Q: The target is a DinB-like domain-containing protein: MRTTELLLDELNRVFGGNAWHGPALRNLLDGVSEKQSVARPLPNAHSILELVVHVGTWMDVVARRLAGNVVDSTTVPDWSDVTKRSWRGVIEELERAQSRLCDAVARMSTDDLQSPVPGKQLTKHEEILGVLNHTVYHSGQISLLKKS

The starting antibody Fv is: VH: EVQLQQSGPELVQPGASVKISCKTSGYKFGATEMHWVKQSHGKSLEWIGGINAGILTTSYKQSFKDKATLTVDKSSSTAYMELNSLTSEDSAVYYCATNTPYYWGQGTLVTVSA VL: DILLTQSPAILSVSPGERVSFSCRASQSVSYNLHWFQQRINGSPRLLIEYISNLASGIPSRFSGSGSGTDFTLTINSVESEDIADYYCQQDKGAPPTFGSGTKLEIK

Backbone model:
């Protein structure tokens, strides 16, 4: 199995199910009401809605970088204002961001993985592993907040 | 390379259904989303819906929710769109395409006439 | 739904001229704005993704620019093979939407 196929499989597992570590992100979001999504049970922590927007943002940053854009992390709206965002709309945007990220990986050859991300020294392979880990990291936060 | 091969043209009567196939090769079918797009004669492109075979989710533009049904057969790397209760307004060319879309099928002409 | 307004509906230019296609979104689409070419009797072909990235095999005379809600596709020096319809498309919001298109004609 090619390395890109393995990366795609992991991206799908951590998002959509059968992840080795535990519940996939999309499964965790099932049963979260709009009221729950905006709640801040830990006042100094982000809401579930903010976390989902944040995860989707970085999926798109990585998809853009894989497509050839130079995207400086300091220009990314890391934590966007969510006061006018709907929970259903944000979930749909997240699903589409995941799809764009997977498509960007699917179009790559194995040789492309060793190429640097535009404007950075990291390889594309390292960037993909980064966003995969980022998804799992925030899934853990969402899992805890969901129980509050 | 990547190819999306659609089923051939359809001439159907009003009220009938049609099922269009889109067979993929050279692409990771079960990992990304397959989109379906309508183009009526002389008009712009209109997104109908998409299906992600990897997480088994579908999405539809609201106006197509009761018109179109998207399915996949992973074993044959084929996506399908079924259009029901056809009217003359459904006469169009229908495309399948990968995400963004990037790769497109050749299109399937559907003509609805009595 | 996010409306994409393309203008003008028809551009008529001479070979070698510089031409620009306008696309305006009803709300911000961030970087998720893409351009397609469709020649007569052909399928759409991706020209540019994410505002400015040329798709594989697309000649360098094509370029894209813009941000947020206002986007431009430019052909630096039009060739006869560029006779086609041109569409913008956004996939930031659900559902994805296409502009109404601009037809390019060569005088």
């Amino acid at each position: 199995m090619r390395t890109t196929e393995l990366l795609l499989d992991e991206l799908n597992r951590v998002f959509g199910g059968n992840a080795w570590h535990g519940p996939a992100l999309r499964n965790l979001l099932d049963g979260v009401s709009e009221k729950q999504s905006v709640a801040r049970p830990l006042p100094n922590a982000h809401s579930i809605l903010e976390l989902v927007v944040h995860v989707g943002t970085w999926m798109d940053v990585v998809a853009r970088r894989l497509a050839g854009n130079v995207v400086d992390s300091t220009t990314v709206p890391d934590w966007s204002d969510v006061t006018k965002r709907s929970w259903r709309g944000v979930i749909e945007e997240l699903e589409r961001a995941q799809s764009r990220l997977c498509d960007a990986v699917a179009r790559m050859s194995t040789d492309d993985l060793q190429s640097p991300v535009p404007g950075k020294q990291l390889t594309k392979h390292e960037e993909i592993l980064g966003v995969l880990n980022h998804t799992v990291y925030h899934s853990g936060q969402i899992s805890l907040l969901k129980k509050s | 390379e990547v190819q999306l091969q659609q089923s051939g043209p359809e001439l159907v009567q009003p009220g009938a259904s049609v099922k269009i196939s889109c067979k993929t090769s050279g692409y990771k079918f079960g990992a990304t989303e397959m989109h379906w797009v309508k183009q009526s004669h002389g008009k712009s492109l209109e997104w109908i819906g998409g299906i992600n075979a990897g997480i088994l989710t579908t999405s539809y533009k609201q106006s197509f929710k009761d018109k179109a049904t998207l399915t996949v057969d992973k074993s044959s790397s084929t996506a399908y769109m079924e259009l029901n209760s056809l009217t003359s307004e459904d006469s169009a060319v229908y495309y399948c395409a990968t995400n963004t879309p990037y790769y497109w099928g050749q299109g399937t002409l559907v003509t609805v006439s009595a | 739904d996010i409306l994409l307004t393309q203008s003008p509906a028809i551009l008529s230019v001479s070979p070698g001229e510089r031409v620009s296609f306008s696309c305006r979104a009803s709300q911000s689409v961030s970087y998720n704005l893409h351009w397609f070419q469709q020649r007569i009797n052909g399928s759409p072909r991706l020209l540019i993704e994410y505002i400015s990235n040329l798709a594989s095999g697309i000649p360098s005379r094509f370029s894209g620019s813009g941000s947020g809600t206002d986007f431009t596709l430019t052909i630096n020096s039009v060739e006869s093979e560029d006779i086609a319809d041109y569409y913008c498309q956004q996939d930031k919001g659900a559902p994805p939407t296409f502009g109404s298109g601009t037809k390019l004609e060569i005088k």

A: All structures and outcomes here are computed predictions, not measurements.

Q: Numbering each chain sequentially, with H: for heavy, L: for light and no prefix for the target, what do H:Tyr102Lys and L:Asp91Glu do?

A: They are predicted to weaken binding. H:Lys102 loses the tyrosine's contact with Arg107. L:Glu91 keeps a backbone hydrogen bond to Arg100 but loses the salt bridge, suggesting that side-chain length matters alongside charge. The start remains the incumbent, the design to beat.

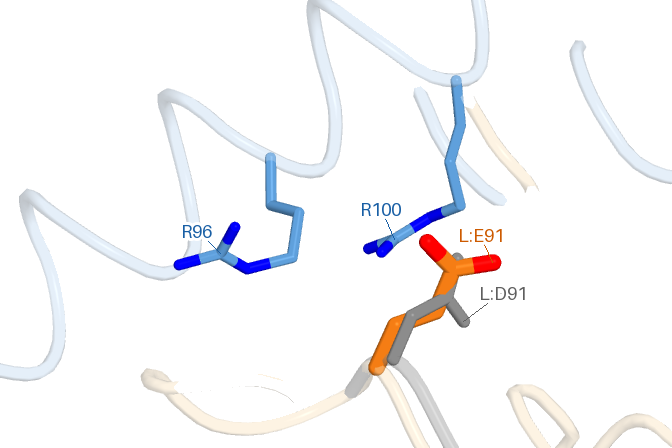
L:Asp91Glu near Arg96 and Arg100, with the old side chain gray, the new one orange and target residues blue. The close-ups each come from a single predicted structure, whose polar contacts are dashed; the text follows the consensus of the predictions, so the two can differ.

Q: What about L:Tyr31Val with L:Pro96Arg?

A: Predicted binding weakens sharply. The original residues rest against Arg64 and Arg96, respectively. Placing arginine beside Arg96 may cause repulsion, but the variant has no reliable pose to explain the result.

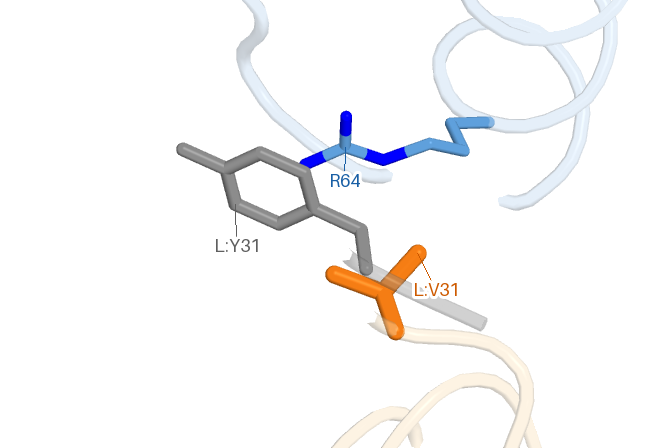
L:Tyr31Val beside Arg64.

Q: And H:Ile55Leu with H:Tyr102Arg?

A: Binding is predicted to stay about the same, so the incumbent stands. Leucine covers Phe15 and Gly16 as isoleucine does, and H:Arg102 still lies against Arg107 despite their like charges.

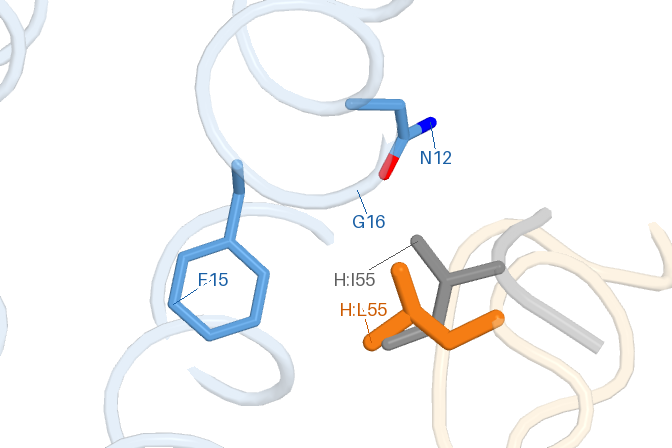
H:Ile55Leu near Asn12, Phe15 and Gly16.

Q: How do H:Lys28Ser and H:Asn52Phe fare?

A: They are predicted to strengthen binding, and both carry forward. Serine gives up a salt bridge to Glu5, and L:Asn53 loses its bond to Asn69. But in CDR-H2, where asparagine has no stable contact, H:Phe52 meets Asn12, Gln98, Ser99 and Cys102. The ring's added packing plausibly outweighs those losses, though neither edit is tested alone.

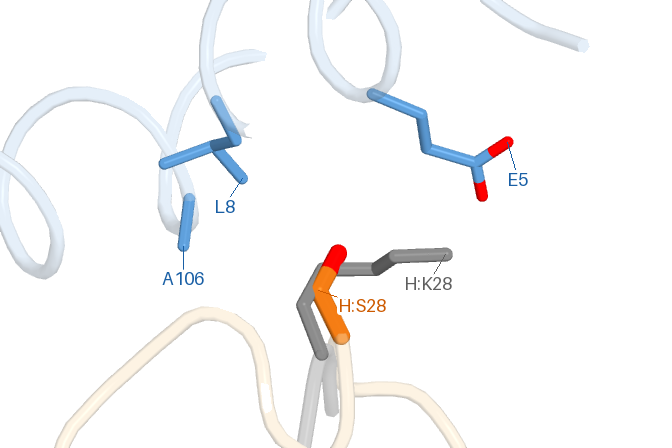
H:Lys28Ser near Glu5, Leu8 and Ala106.

Q: What follows from L:Asn32Phe and L:Asn53Thr?

A: Modelled binding strengthens, making this the incumbent. The larger L:Phe32 in CDR-L1 keeps the Arg100 contact and also reaches Asp60. L:Thr53 touches Gly68 and trades a hydrogen bond to the Ala67 backbone for one to Asn69. Either could contribute.

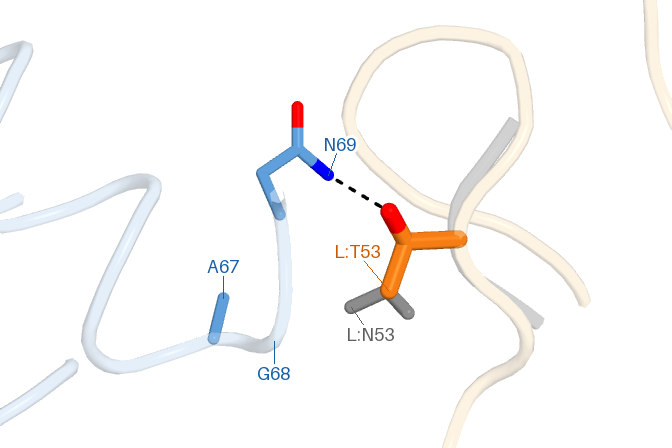
L:Asn53Thr beside Ala67, Gly68 and Asn69.

Q: What of the step combining H:Ala31Pro, H:Gly54Tyr and H:Tyr103Arg?

A: It is predicted to weaken binding greatly. Proline, which constrains the backbone and lacks an amide hydrogen, loses alanine's Leu8 contact and backbone bond to Asn12. H:Arg103 loses the tyrosine's contact with Arg107. A new bond from H:Tyr54 to Asp9 apparently cannot compensate.

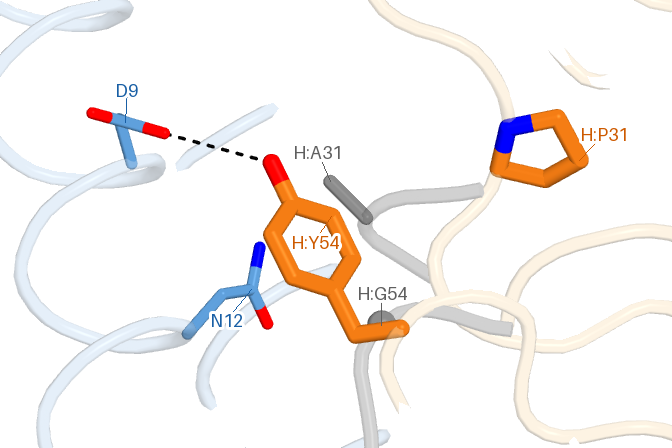
H:Ala31Pro and H:Gly54Tyr near Asp9 and Asn12, with the old binder overlaid on the new pose.

Q: And H:Asn99Leu, H:Pro101Phe and L:Ala94Lys?

A: The trio is predicted to strengthen binding and joins the incumbent. Where alanine only grazes Glu92 and Arg96, L:Lys94 lies along both and forms a salt bridge with Glu95, seemingly suiting this acidic patch. In CDR-H3, H:Leu99 keeps Asp103 while exchanging Ser99 and Arg100 for Arg107, and H:Phe101 makes no lasting contact. Hydrogen bonding to Asp103 passes from H:Tyr27 to H:Thr100. The credit cannot be divided.

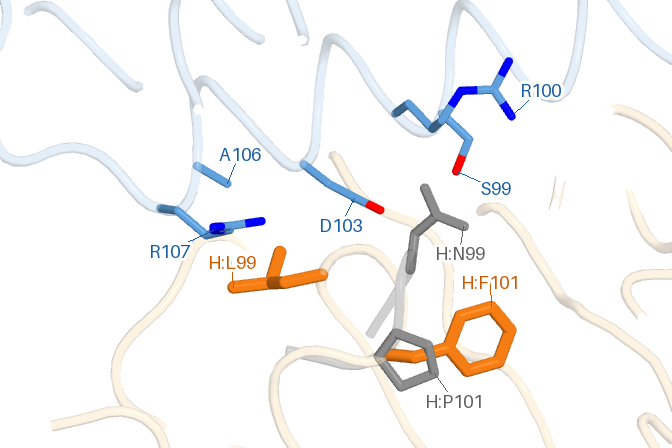
H:Asn99Leu and H:Pro101Phe with Ser99, Arg100, Asp103 and Arg107.

Q: What do H:Gly54Ser, L:Tyr50Asp and L:Thr53Ser bring?

A: Much weaker predicted binding. L:Ser53 retains the Asn69 bond and H:Ser54 settles against Asn12, but L:Asp50 loses the tyrosine's packing against Arg64 and Ala67. The missing ring is a plausible cause, as the acid gains no salt bridge in return.

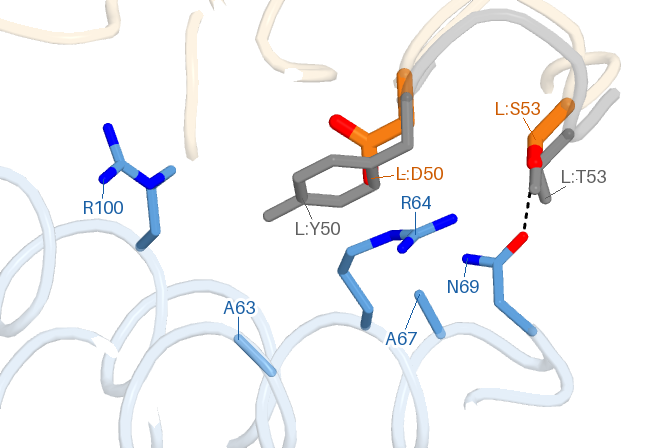
L:Tyr50Asp and L:Thr53Ser near Arg64, Ala67 and Asn69.

Q: How about H:Leu99Val, H:Tyr102Glu and L:Thr53Arg?

A: These are expected to weaken binding substantially, even though H:Glu102 forms a salt bridge with Arg107. The shorter H:Val99 no longer reaches Arg107, and L:Arg53 bonds to the Ala67 backbone instead of Asn69. Elsewhere, H:Phe52 loses its packing, which may add to the cost.

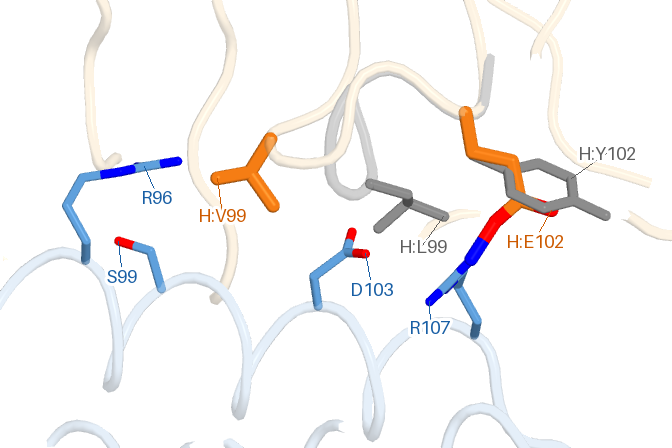
H:Leu99Val and H:Tyr102Glu near Ser99, Asp103 and Arg107, with the old binder overlaid on the new pose.

Q: And H:Phe52Tyr with H:Gly54Asn?

A: The pair is predicted to weaken binding. H:Tyr52 gains a hydrogen bond to Asn12 but loses Cys102, hinting that a nonpolar ring fits better. H:Asn54, like glycine, only brushes Asn12.

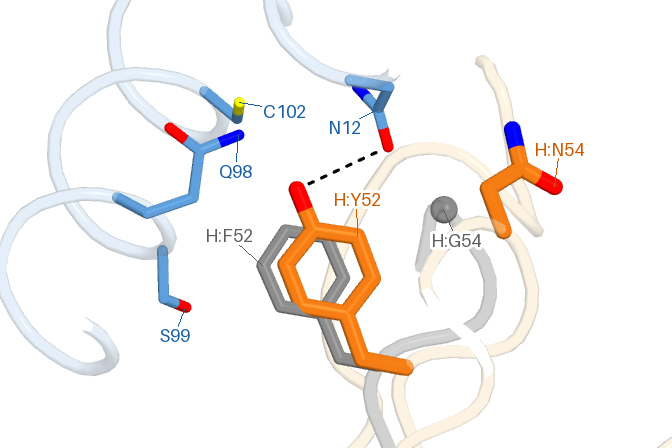
H:Phe52Tyr and H:Gly54Asn near Asn12, Gln98, Ser99 and Cys102.

Q: What happens with L:Phe32Tyr and L:Tyr50Arg?

A: Computed binding weakens markedly. L:Tyr32 keeps its packing and adds a hydrogen bond to Asp60. However, L:Arg50 leaves Arg64 and Ala67 for Asn69, perhaps repelled by Arg64, and L:Asp91 loses its salt bridge to Arg100.

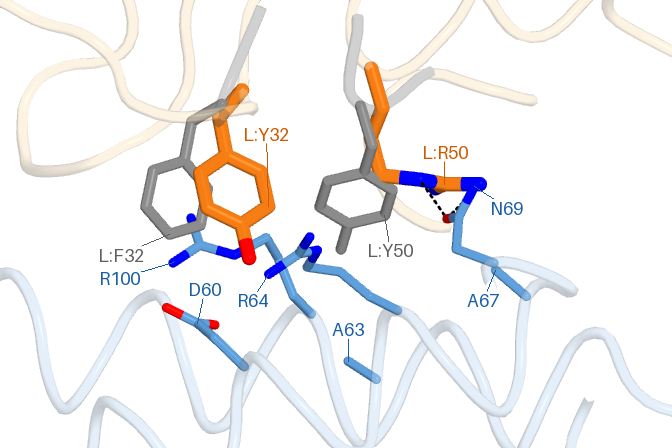
L:Tyr50Arg and L:Phe32Tyr near Asp60, Arg64, Ala67, Asn69 and Arg100.

Q: And with H:Tyr102Thr and L:Glu49Met?

A: This step is predicted to weaken binding. Both edits loosen contact with Arg107: threonine offers little of the ring's surface, and neutral methionine cannot replace the framework glutamate's salt bridge.

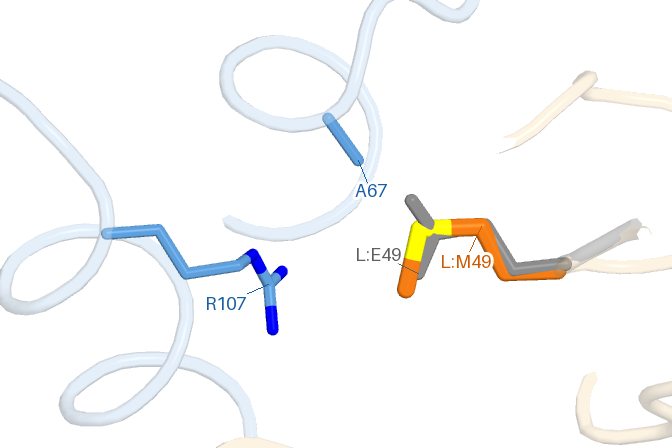
L:Glu49Met near Ala67 and Arg107.

Q: What is the effect of H:Phe52Val and H:Tyr102Gly?

A: A large predicted weakening. H:Val52 loses the contacts with Gln98, Ser99 and Cys102, while H:Gly102 scarcely reaches Arg107. Both seem too small to replace the rings.

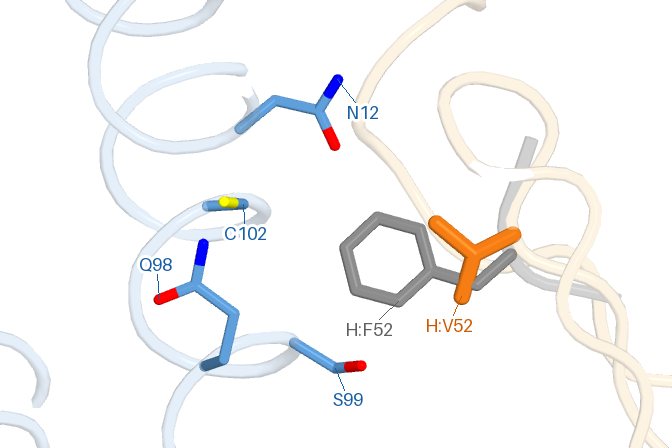
H:Phe52Val with Asn12, Gln98, Ser99 and Cys102.

Q: How do H:His35Asn and L:Glu49Asp compare with the incumbent?

A: They are expected to weaken binding. H:Asn35 loses a marginal contact with Arg96. L:Asp49 keeps the negative charge but not the Arg107 salt bridge, probably because it is one carbon shorter.

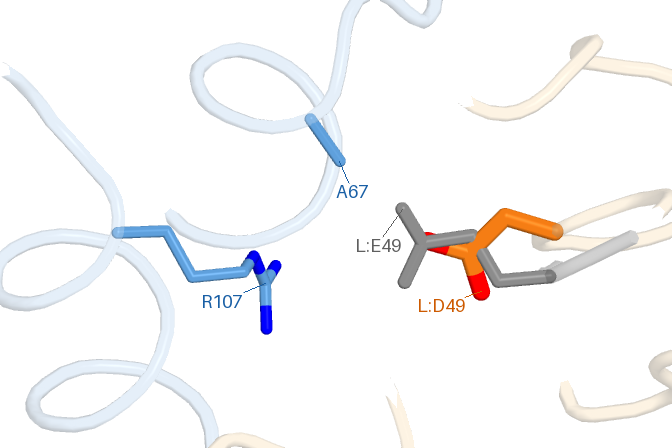
L:Glu49Asp near Ala67 and Arg107.

Q: What about H:Ile55Phe with L:Phe32Leu?

A: Binding weakens in the prediction. H:Phe55 keeps Gly16 but loses Asn12 and Phe15, and nearby H:Phe52 loses its packing, possibly through crowding. L:Leu32 holds Arg100 but no longer spans to Asp60.

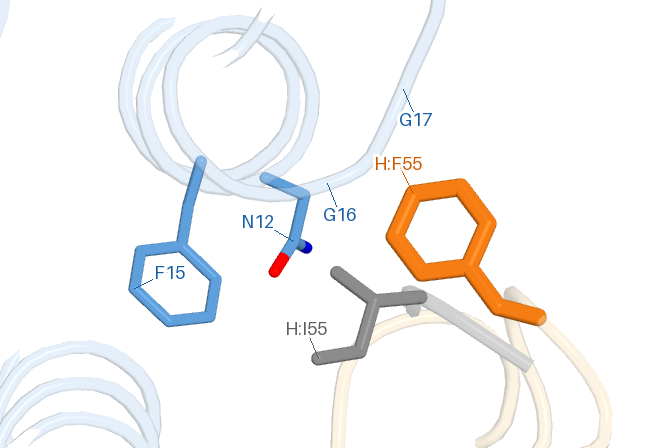
H:Ile55Phe near Asn12, Phe15 and Gly16.

Q: And H:Ala31Asn, H:Phe52His and H:Tyr102Asp?

A: Together they are predicted to weaken binding severely. H:Asn31 loses the backbone bond to Asn12, and the more polar H:His52 keeps none of phenylalanine's contacts, although H:Asp102 gains a salt bridge to Arg107. The pose also shifts, making blame hard to assign.

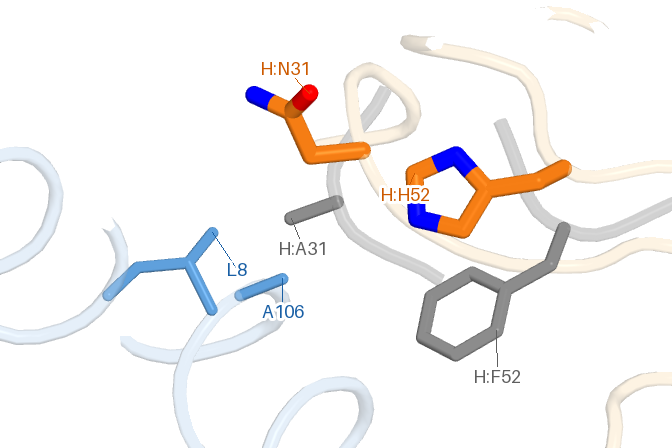
H:Ala31Asn and H:Phe52His with Leu8 and Ala106, the old binder overlaid on the new pose.

Q: What comes of H:Thr100Val, H:Tyr102Leu and L:Gly93Asp?

A: Predicted binding is far weaker. Lacking a hydroxyl, H:Val100 loses the side-chain hydrogen bond to Asp103 while keeping the backbone one. L:Asp93 brings a like charge close to Glu93. Both may hurt, as may removing the ring, though H:Leu102 still contacts Arg107.

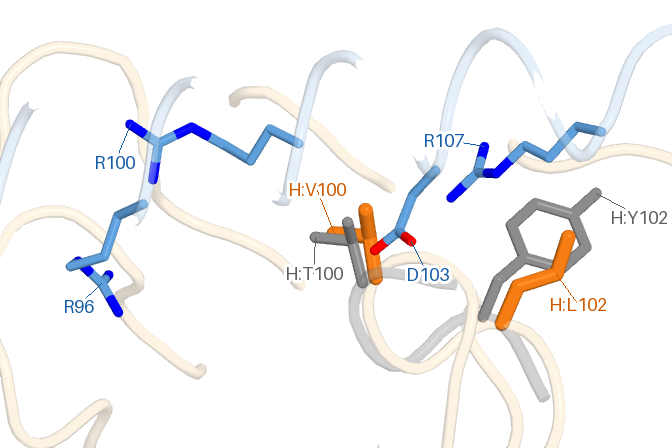
H:Thr100Val and H:Tyr102Leu near Arg100, Asp103 and Arg107.

Q: Which design is best overall?

A: The incumbent carrying H:Lys28Ser, H:Asn52Phe, H:Asn99Leu, H:Pro101Phe, L:Asn32Phe, L:Asn53Thr and L:Ala94Lys. It has a confidently modelled interface and is predicted to bind far more strongly than the start: VH: EVQLQQSGPELVQPGASVKISCKTSGYSFGATEMHWVKQSHGKSLEWIGGIFAGILTTSYKQSFKDKATLTVDKSSSTAYMELNSLTSEDSAVYYCATLTFYYWGQGTLVTVSA VL: DILLTQSPAILSVSPGERVSFSCRASQSVSYFLHWFQQRINGSPRLLIEYISTLASGIPSRFSGSGSGTDFTLTINSVESEDIADYYCQQDKGKPPTFGSGTKLEIK

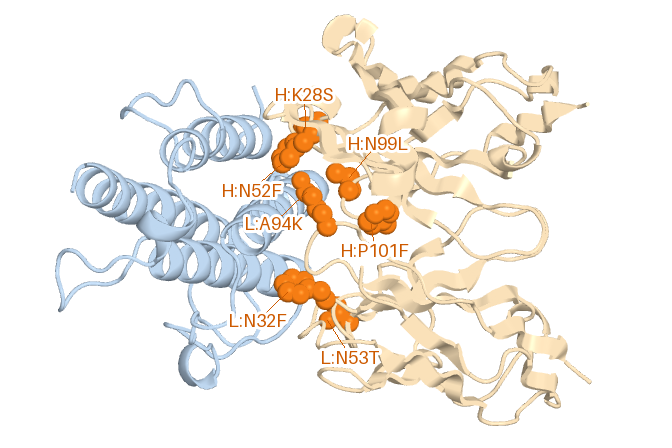
The final complex, with the target pale blue, the binder pale orange and side chains that differ from the start as orange spheres.

Q: So what does this target want from a binder?

A: The predictions favor broad packing against its helices: phenylalanine at H:52 and L:32, tyrosine at L:31, L:50 and H:102, and aliphatic side chains at H:55 and H:99. They also favor charges with suitable reach, pairing L:Glu49 with Arg107, L:Asp91 with Arg96 and Arg100, H:Glu33 with Arg96, and L:Lys94 with Glu95. H:Ala31, H:Thr100 and L:Thr53 supply hydrogen bonds to Asn12, Asp103 and Asn69, respectively.

They disfavor shrinking the contacting rings, trading them for acids just because an arginine is near, changing the length of L:Glu49 or L:Asp91, and placing an acid beside Glu93. Since every step combines edits, each single-position preference remains an inference.